Mutational analysis of a minibinder against a blue (type 1) copper domain-containing protein

The target is a blue (type 1) copper domain-containing protein from a Gemmatimonadaceae bacterium.

Target sequence: MRDVRGAVFTVLLAMSAACNSRAAAPPEQRATRPRPSGPAAQPARGVIHTVFMLLDGEGFRFEPGYLTVNAGDGVRFQMVSGVPHNVAFDEHFIPAGAQPQLAANLAVLGARELAAPVVTTIDSAYVVSTTGLPRGDYLFYCAPHRSLNMHGVLTVR

Starting binder sequence: MDPYEELWEKKSPKFREKYKIPYEELKKFLKEEMKKMGGDEKASKELYEKSMKAFFDYTIKKGPNL

Backbone model:
Amino acid sequence: MRDVRGAVFTVLLAMSAACNSRAAAPPEQRATRPRPSGPAAQPARGVIHTVFMLLDGEGFRFEPGYLTVNAGDGVRFQMVSGVPHNVAFDEHFIPAGAQPQLAANLAVLGARELAAPVVTTIDSAYVVSTTGLPRGDYLFYCAPHRSLNMHGVLTVR
Amino acid sequence: MDPYEELWEKKSPKFREKYKIPYEELKKFLKEEMKKMGGDEKASKELYEKSMKAFFDYTIKKGPNL
Repeated sequence: MRDVRGAVFTVLLAMSAACNSRAAAPPEQRATRPRPSGPAAQPARGVIHTVFMLLDGEGFRFEPGYLTVNAGDGVRFQMVSGVPHNVAFDEHFIPAGAQPQLAANLAVLGARELAAPVVTTIDSAYVVSTTGLPRGDYLFYCAPHRSLNMHGVLTVR
Repeated sequence: MDPYEELWEKKSPKFREKYKIPYEELKKFLKEEMKKMGGDEKASKELYEKSMKAFFDYTIKKGPNL
């Protein structure tokens, strides 16, 4: 196991004679406190559209760079080439009121705010759900390649 | 010395002017992503090298002839 016991205590688990169970846990387990912040994530229910994230002769880009989906569809962003990639949304270029539900739908992917995690493995992918999103245009971009104009528009109808 | 920083320093002023912002943004992004890797030096090195290779392969091919 960890050298931590050499460094810390573990031994001292020795313990606190009075206590037994502090090891019980990181409390991720209990449905402890409600997090009153935003809506629940809503999974994709409809068609799954694929957008490739790549580098080719046209540059770092999403293919397609423009797509229209029905609310409830999903968009699979799939790593093809030109590491690294992610998909991120700029809160100033999405429909009014969209941010809480978009953030919730992205959070299940491990996103922070409106930026999904980096994808580094060829063919690895994640699906962004449009369920519950207002109609309109959602500008998205690749954070590491934003200054090389790696961006696109998702229209939710 | 980092070989990609060395490569960057050897580029002409015209090349560097054109790609300075993209280069700085990529470095900032990679620094933050490598912190999330929790000190996994192999994963960090692989991410850095692949990302920089892709950046220079593209910018050298498409950039000003220098």

All structures and binding effects reported here, however plausible, are computed predictions and have not been measured.

(1) As a result of mutating the binder's Phe29 to Ile, much of the predicted affinity toward the target is lost. In the starting design, which serves as the reference, this helix 2 residue packs against target Pro84, Val118, Ala143 and Pro144. The variant has no reliable pose. A smaller, branched side chain probably cannot cover this nonpolar patch as the flat ring does.

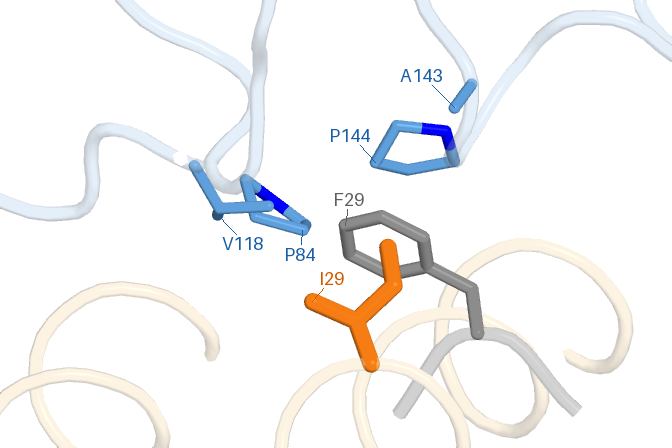
Phe29 to Ile near target Pro84, Val118, Ala143 and Pro144, with the old side chain in gray, the new one in orange and target residues in blue. Each close-up shows one of several predicted models, with close polar atoms joined by dashes; the text goes by what most predictions agree on, which may be fewer bonds.

(2) Pro64 to Lys is predicted to impair binding severely. Pro64 lies in the loop after the binder's third helix and has no lasting contact with the target, yet the variant cannot be placed with confidence. The contacts do not explain this.

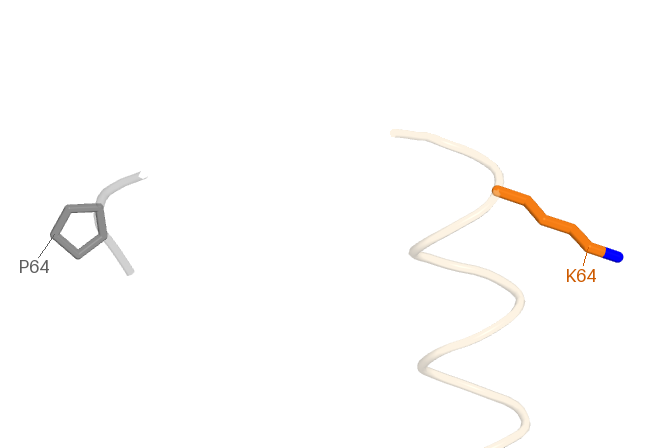
Pro64 to Lys, overlaid on the reference pose, with no target residue close enough to draw.

(3) For the variant with Pro22 to Ile, Phe29 to Val and Lys62 to Ser, the interface is predicted to bind far worse, and its pose is uncertain. In the reference, Pro22 in helix 2 rests on target Ser147 and Leu148, while Lys62 in helix 3 grazes target Gly57. Losing the Phe29 ring could be enough, as variant 1 suggests, but the three effects cannot be separated.

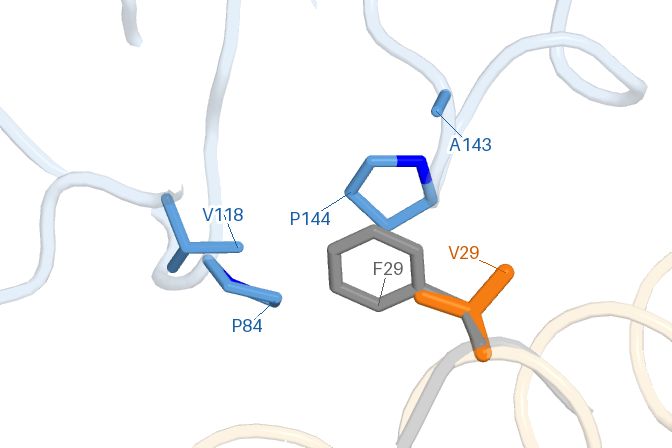
Phe29 to Val, overlaid on the reference pose, near target Pro84, Val118, Ala143 and Pro144.

(4) The binder is changed by Glu25 to Asp, Ser51 to Asp and Lys62 to Arg. What follows for predicted binding is a large impairment, with no dependable pose. Glu25 in helix 2 only brushes target Ser147 in the reference, whereas Ser51 in helix 3 lies against target Pro84. A carboxylate beside that nonpolar ring may be costly, although no single mutation can be blamed.

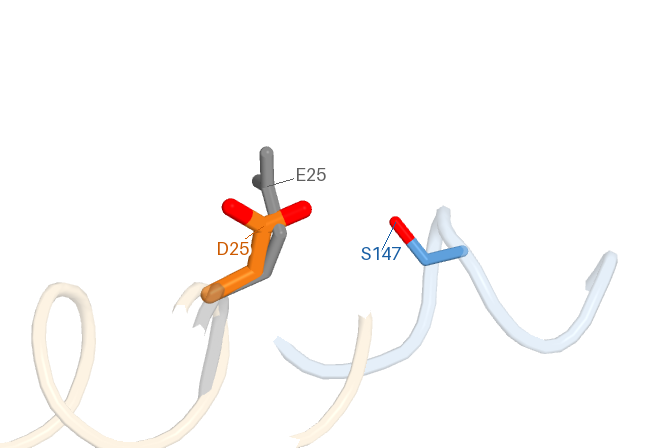
Glu25 to Asp, overlaid on the reference pose, near target Ser147.

(5) In terms of predicted binding to the target, combining Glu6 to Tyr, Tyr19 to Phe and Ser51 to Ala makes the binder far inferior to the reference. Glu6 in helix 1 has no persistent target contact, Tyr19 in helix 2 meets target Leu148, and Ser51 meets target Pro84. The two interface mutations each remove only a hydroxyl, so the contacts offer little reason why a credible pose disappears.

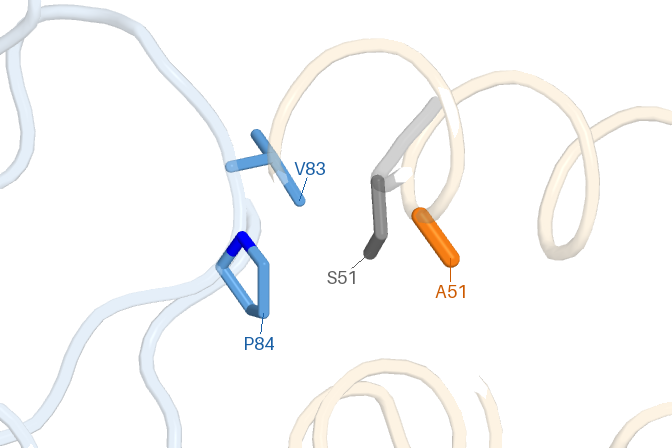
Ser51 to Ala, overlaid on the reference pose, near target Val83 and Pro84.

(6) As a result of Ser51 to Arg, predicted affinity drops steeply. The small serine fits against target Pro84, while the arginine variant finds no reliable placement. A long, charged side chain probably crowds this close approach between helix 3 and the target loop.

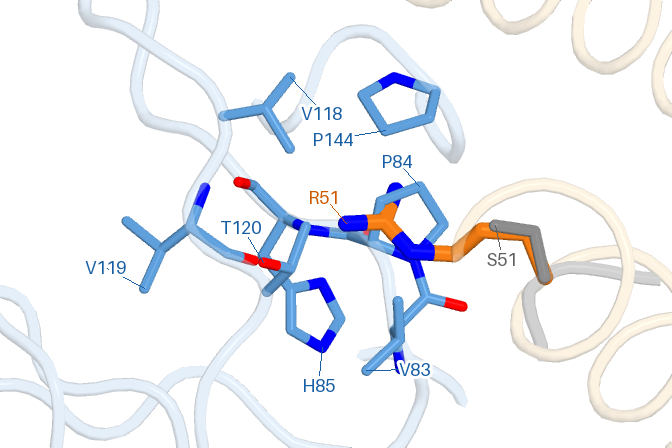
Ser51 to Arg, overlaid on the reference pose, near target residues including Val83, Pro84, Val118 and Pro144.

(7) Pro22 to Val is expected to weaken binding greatly. The proline contacts target Ser147 and Leu148, and with valine the pose becomes uncertain. Both side chains are small and nonpolar, which suggests that the shape of the proline ring, or its constraint on the binder's backbone, matters here.

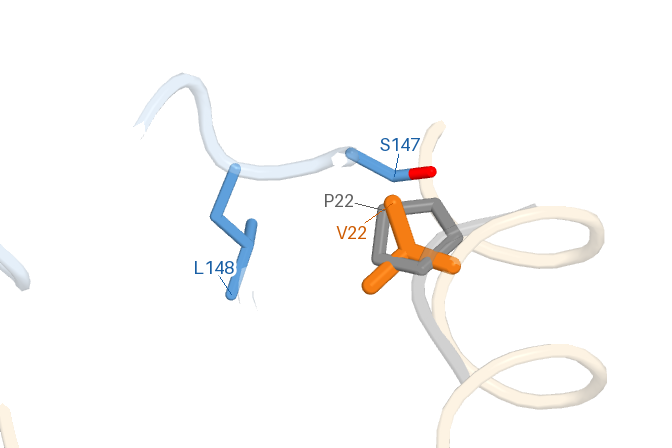
Pro22 to Val, overlaid on the reference pose, near target Ser147 and Leu148.

(8) For the Phe29 to Tyr variant, the modelled interface binds far worse and has no well-defined pose. Tyrosine keeps the ring but adds a hydroxyl, which may lack room or a polar partner among target Pro84, Val118, Ala143 and Pro144. Together with variant 1, this points to a need for both the shape and the nonpolar character of phenylalanine.

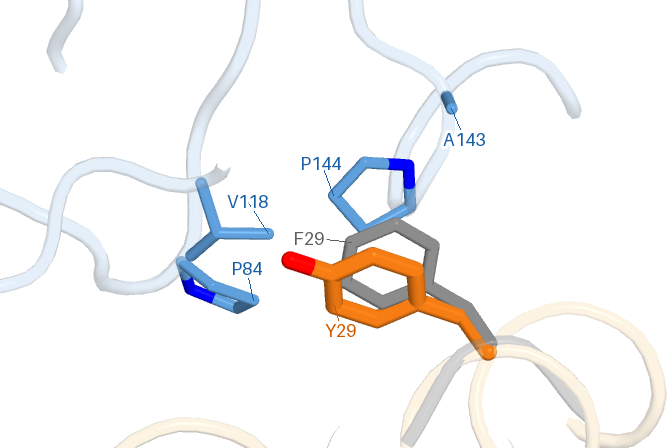
Phe29 to Tyr, overlaid on the reference pose, near target Pro84, Val118, Ala143 and Pro144.

(9) The binder is changed by Glu33 to Met, and what follows for predicted binding is impairment. Glu33 in helix 2 lies against target Val118. Methionine might seem a good partner for valine, but the binder adopts a different pose in which Met33 merely skims target Gly57. The charged glutamate may help to favor the original orientation.

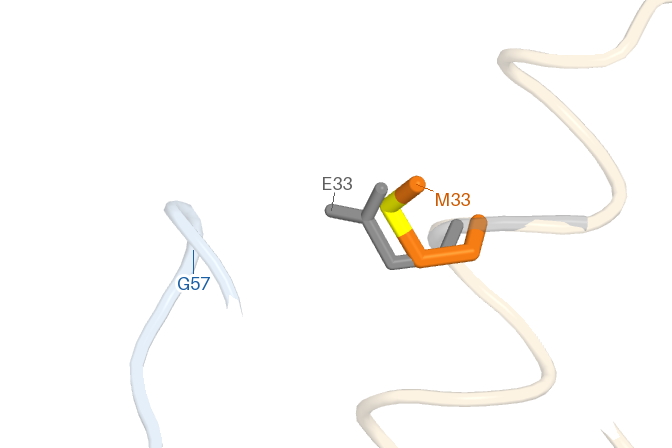
Glu33 to Met near target Gly57, with the old binder overlaid on the new pose.

(10) In terms of binding the target, Lys62 to Tyr is predicted to make the binder superior to the reference. Where lysine grazes target Gly57, tyrosine packs against both Asp56 and Gly57, perhaps because a flat ring suits this exposed loop. Elsewhere, the binder's Glu25 gains contact with target Pro144 and Arg146 and a hydrogen bond to the Arg146 backbone. The benefit may therefore be partly indirect. This variant becomes the reference.

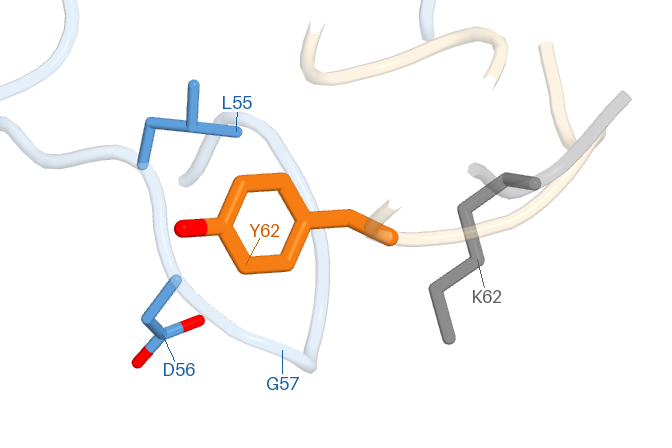
Lys62 to Tyr near target Leu55, Asp56 and Gly57, with the old binder overlaid on the new pose.

(11) As a result of Ala54 to Lys and Tyr62 to Phe, a large share of the predicted affinity is lost, along with any trustworthy pose. Ala54 in helix 3 sits against target Phe60 and Gly82, where a long, positive side chain may not fit. Phe62 also lacks the hydroxyl of the tyrosine that lies on target Asp56 and Gly57, and either mutation could contribute.

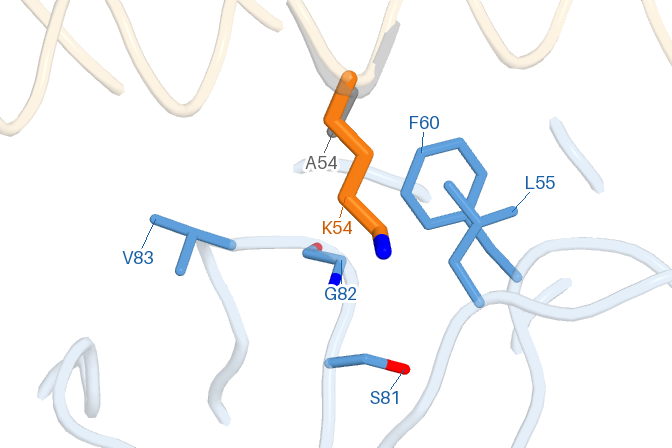
Ala54 to Lys, overlaid on the reference pose, near target residues including Phe60, Gly82 and Val83.

(12) Leu47 to Tyr is predicted to harm binding severely. Leu47 in helix 3 makes only marginal contact with target Val83, Pro84 and Thr120, and the variant cannot be positioned reliably. The larger ring may obstruct the target or disturb the packing of the binder's own helices.

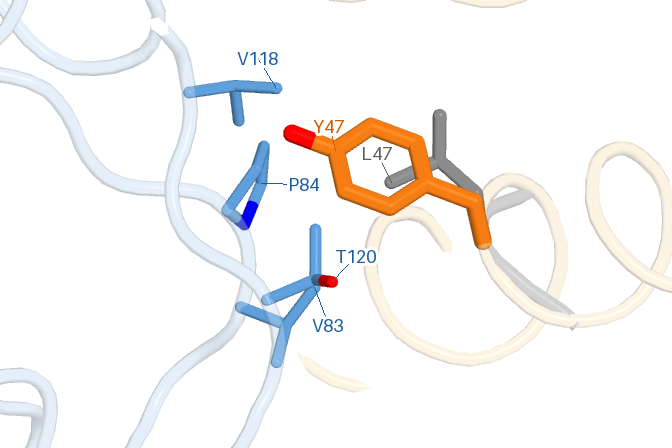
Leu47 to Tyr, overlaid on the reference pose, near target Val83, Pro84, Val118 and Thr120.

(13) For the variant with Pro22 to Leu and Glu25 to Asp, the interface is expected to bind far worse, and no convincing pose emerges. In the reference, Pro22 touches target Leu148. Glu25 lies along target Pro144, Arg146 and Ser147, hydrogen bonding to the backbones of the latter two and to the Ser147 side chain. Aspartate, one carbon shorter, may not reach these partners, but variant 7 suggests that losing the proline could suffice.

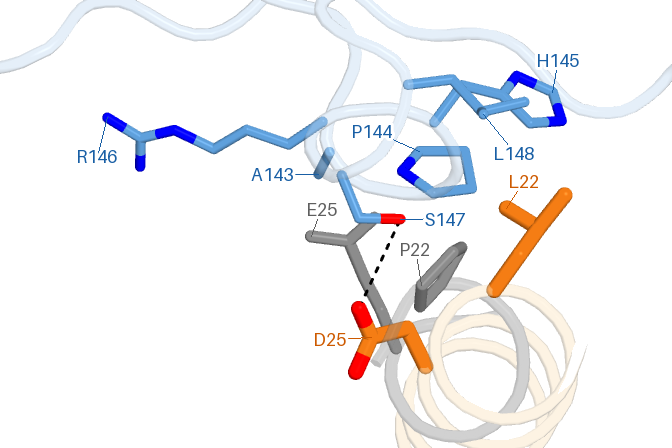
Glu25 to Asp and Pro22 to Leu near the target segment from Ala143 to Leu148.

(14) The binder is changed by Ala54 to Asp. What follows for computed binding is a large impairment. Aspartate forms a hydrogen bond to the backbone of target Val83 but gives up alanine's packing on target Phe60 and Gly82. The binder's Glu25 also loses contact with target Pro144. In this background, the new bond apparently does not make up for the lost packing.

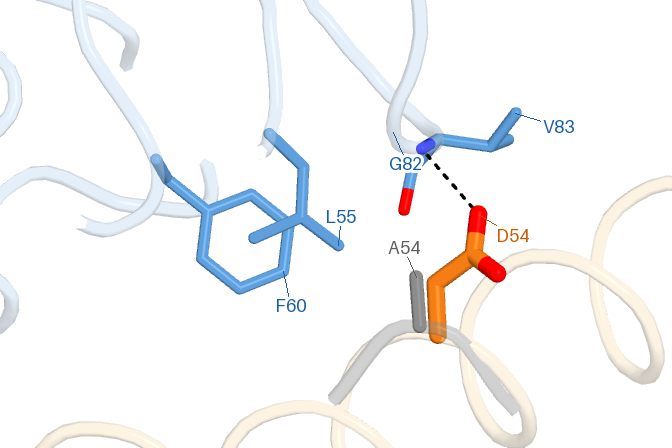
Ala54 to Asp near target Leu55, Phe60, Gly82 and Val83.

(15) In terms of modelled binding to the target, pairing Ile21 to Lys with Ala54 to Asp makes the binder superior to the reference. Lys21 in helix 2 packs against target Ser147, which isoleucine hardly reaches. Asp54 again bonds to the backbone of target Val83 and now also contacts target Leu55, although the binder's Tyr58 loses contact with target Leu148. Lys21 is the only difference from variant 14, so it accounts for the reversal, perhaps because a flexible, polar side chain suits Ser147 and lets the binder settle differently. It is not tested without Asp54. Both mutations pass into the new reference.

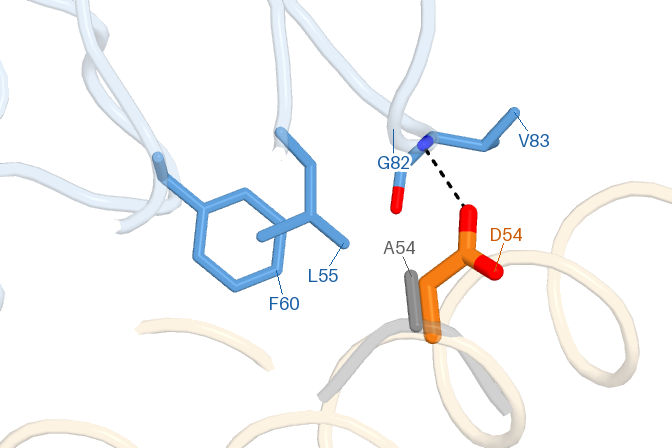
Ala54 to Asp near target Leu55, Phe60, Gly82 and Val83.

(16) As a result of Phe29 to Met, Glu33 to Leu and Phe55 to Asn, predicted affinity falls sharply and the pose is unresolved. The mutations remove the ring on the target's Pro84 and Pro144 patch, the glutamate on target Val118, and a helix 3 ring on target Leu148. Polar asparagine is probably a poor partner for leucine, but earlier variants suggest that the other two positions are also sensitive.

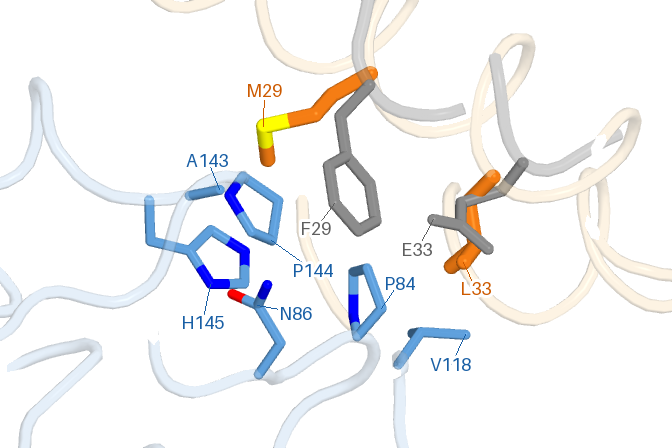
Phe29 to Met and Glu33 to Leu, overlaid on the reference pose, near target residues including Pro84, Val118 and Pro144.

(17) The combination of Ile60 to Glu, Tyr62 to Lys and Pro64 to Lys is predicted to improve binding. Neither position 60, in helix 3, nor position 64 holds a steady target contact before or after. The restored Lys62 only grazes target Gly57, on which the tyrosine packs. The contacts thus do not explain the gain, and no one mutation can be credited. Lys64, unfavorable alone in variant 2, is accommodated in this setting. All three mutations are kept in the new reference.

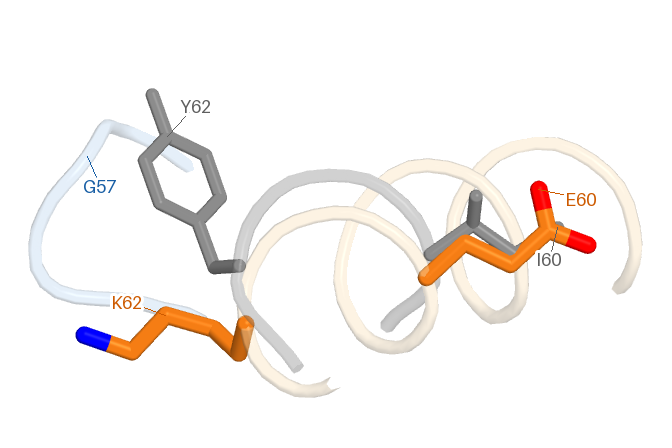
Tyr62 to Lys and Ile60 to Glu, shown with target Gly57.

(18) For the variant with Ser51 to Tyr, Asp54 to Leu and Tyr58 to Glu, the modelled interface binds far worse and lacks a credible pose. In the reference, Ser51 fits against target Val83 and Pro84, Asp54 bonds to the Val83 backbone, and Tyr58 in helix 3 covers target Leu55, Gly59 and Phe60. Added bulk at 51, the missing hydrogen bond at 54 and a charge facing nonpolar residues at 58 are all plausible causes.

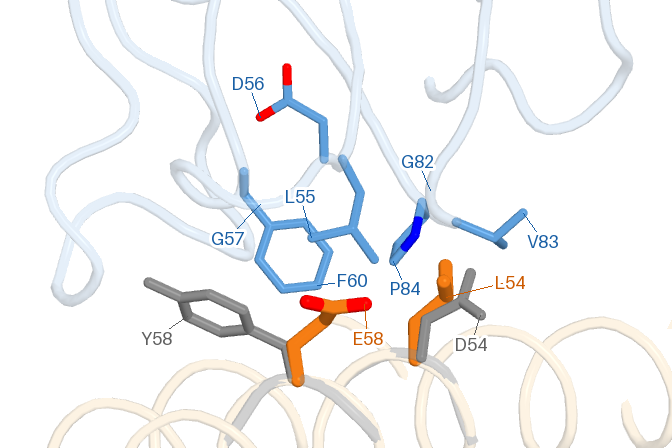
Tyr58 to Glu and Asp54 to Leu, overlaid on the reference pose, near target residues including Leu55, Phe60 and Val83.

(19) The binder is changed by Lys62 to Glu, with essentially no net effect on predicted binding. Lysine's faint contact with target Gly57 disappears, and glutamate forms no lasting one in its place. Tolerance of a charge reversal suggests that this side chain is peripheral in this background. The reference is unchanged.

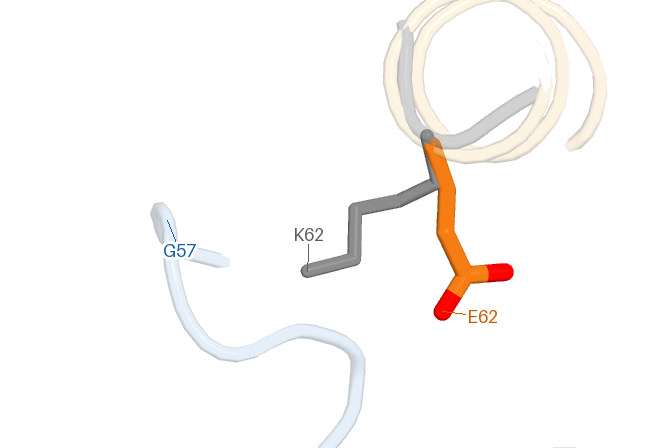
Lys62 to Glu near target Gly57.

Variant 17 is the best design overall, with a confidently modelled interface and far better predicted binding than the start. Its net mutations are Ile21 to Lys, Ala54 to Asp, Ile60 to Glu and Pro64 to Lys.

Final binder sequence: MDPYEELWEKKSPKFREKYKKPYEELKKFLKEEMKKMGGDEKASKELYEKSMKDFFDYTEKKGKNL

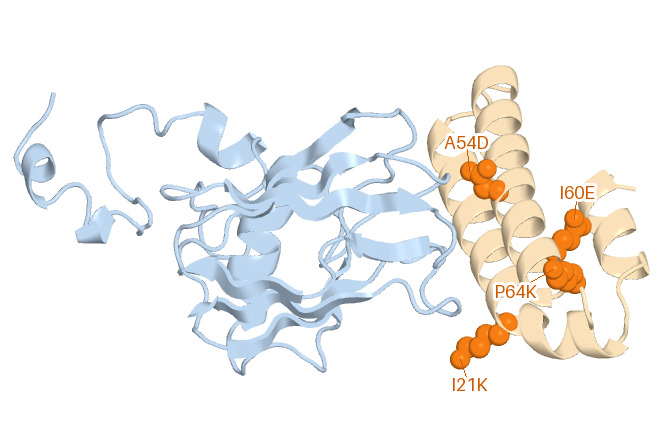
The final complex, with the target in pale blue, the binder in pale orange and side chains that differ from the start as orange spheres.

The predictions favor a binder that lays helices 2 and 3 across the target's loops and keeps their nonpolar packing. Phe29 is preferred over isoleucine or tyrosine on target Pro84, Val118, Ala143 and Pro144, with the binder's Leu26 also meeting Pro84 and Glu33 meeting Val118. Target Leu148 is covered by the rings of Tyr19, Pro22 and Phe55, and target Leu55, Gly59 and Phe60 by Tyr58. Of these four, only Pro22 is tested alone. Target Val83 and Pro84 appear to suit the small Ser51, with Lys50 alongside Val83.

The favored polar contacts are Glu25 reaching target Arg146 and Ser147, and Asp54 bonding to the backbone of target Val83, the latter only when accompanied by Lys21 on target Ser147. The predictions argue against replacing Pro22, Phe29 or Glu33 and against adding bulk at 47 or 51. Position 62 accepts either charge in the final background, while mutations at 54 and 64 need to be judged together with the rest of the binder.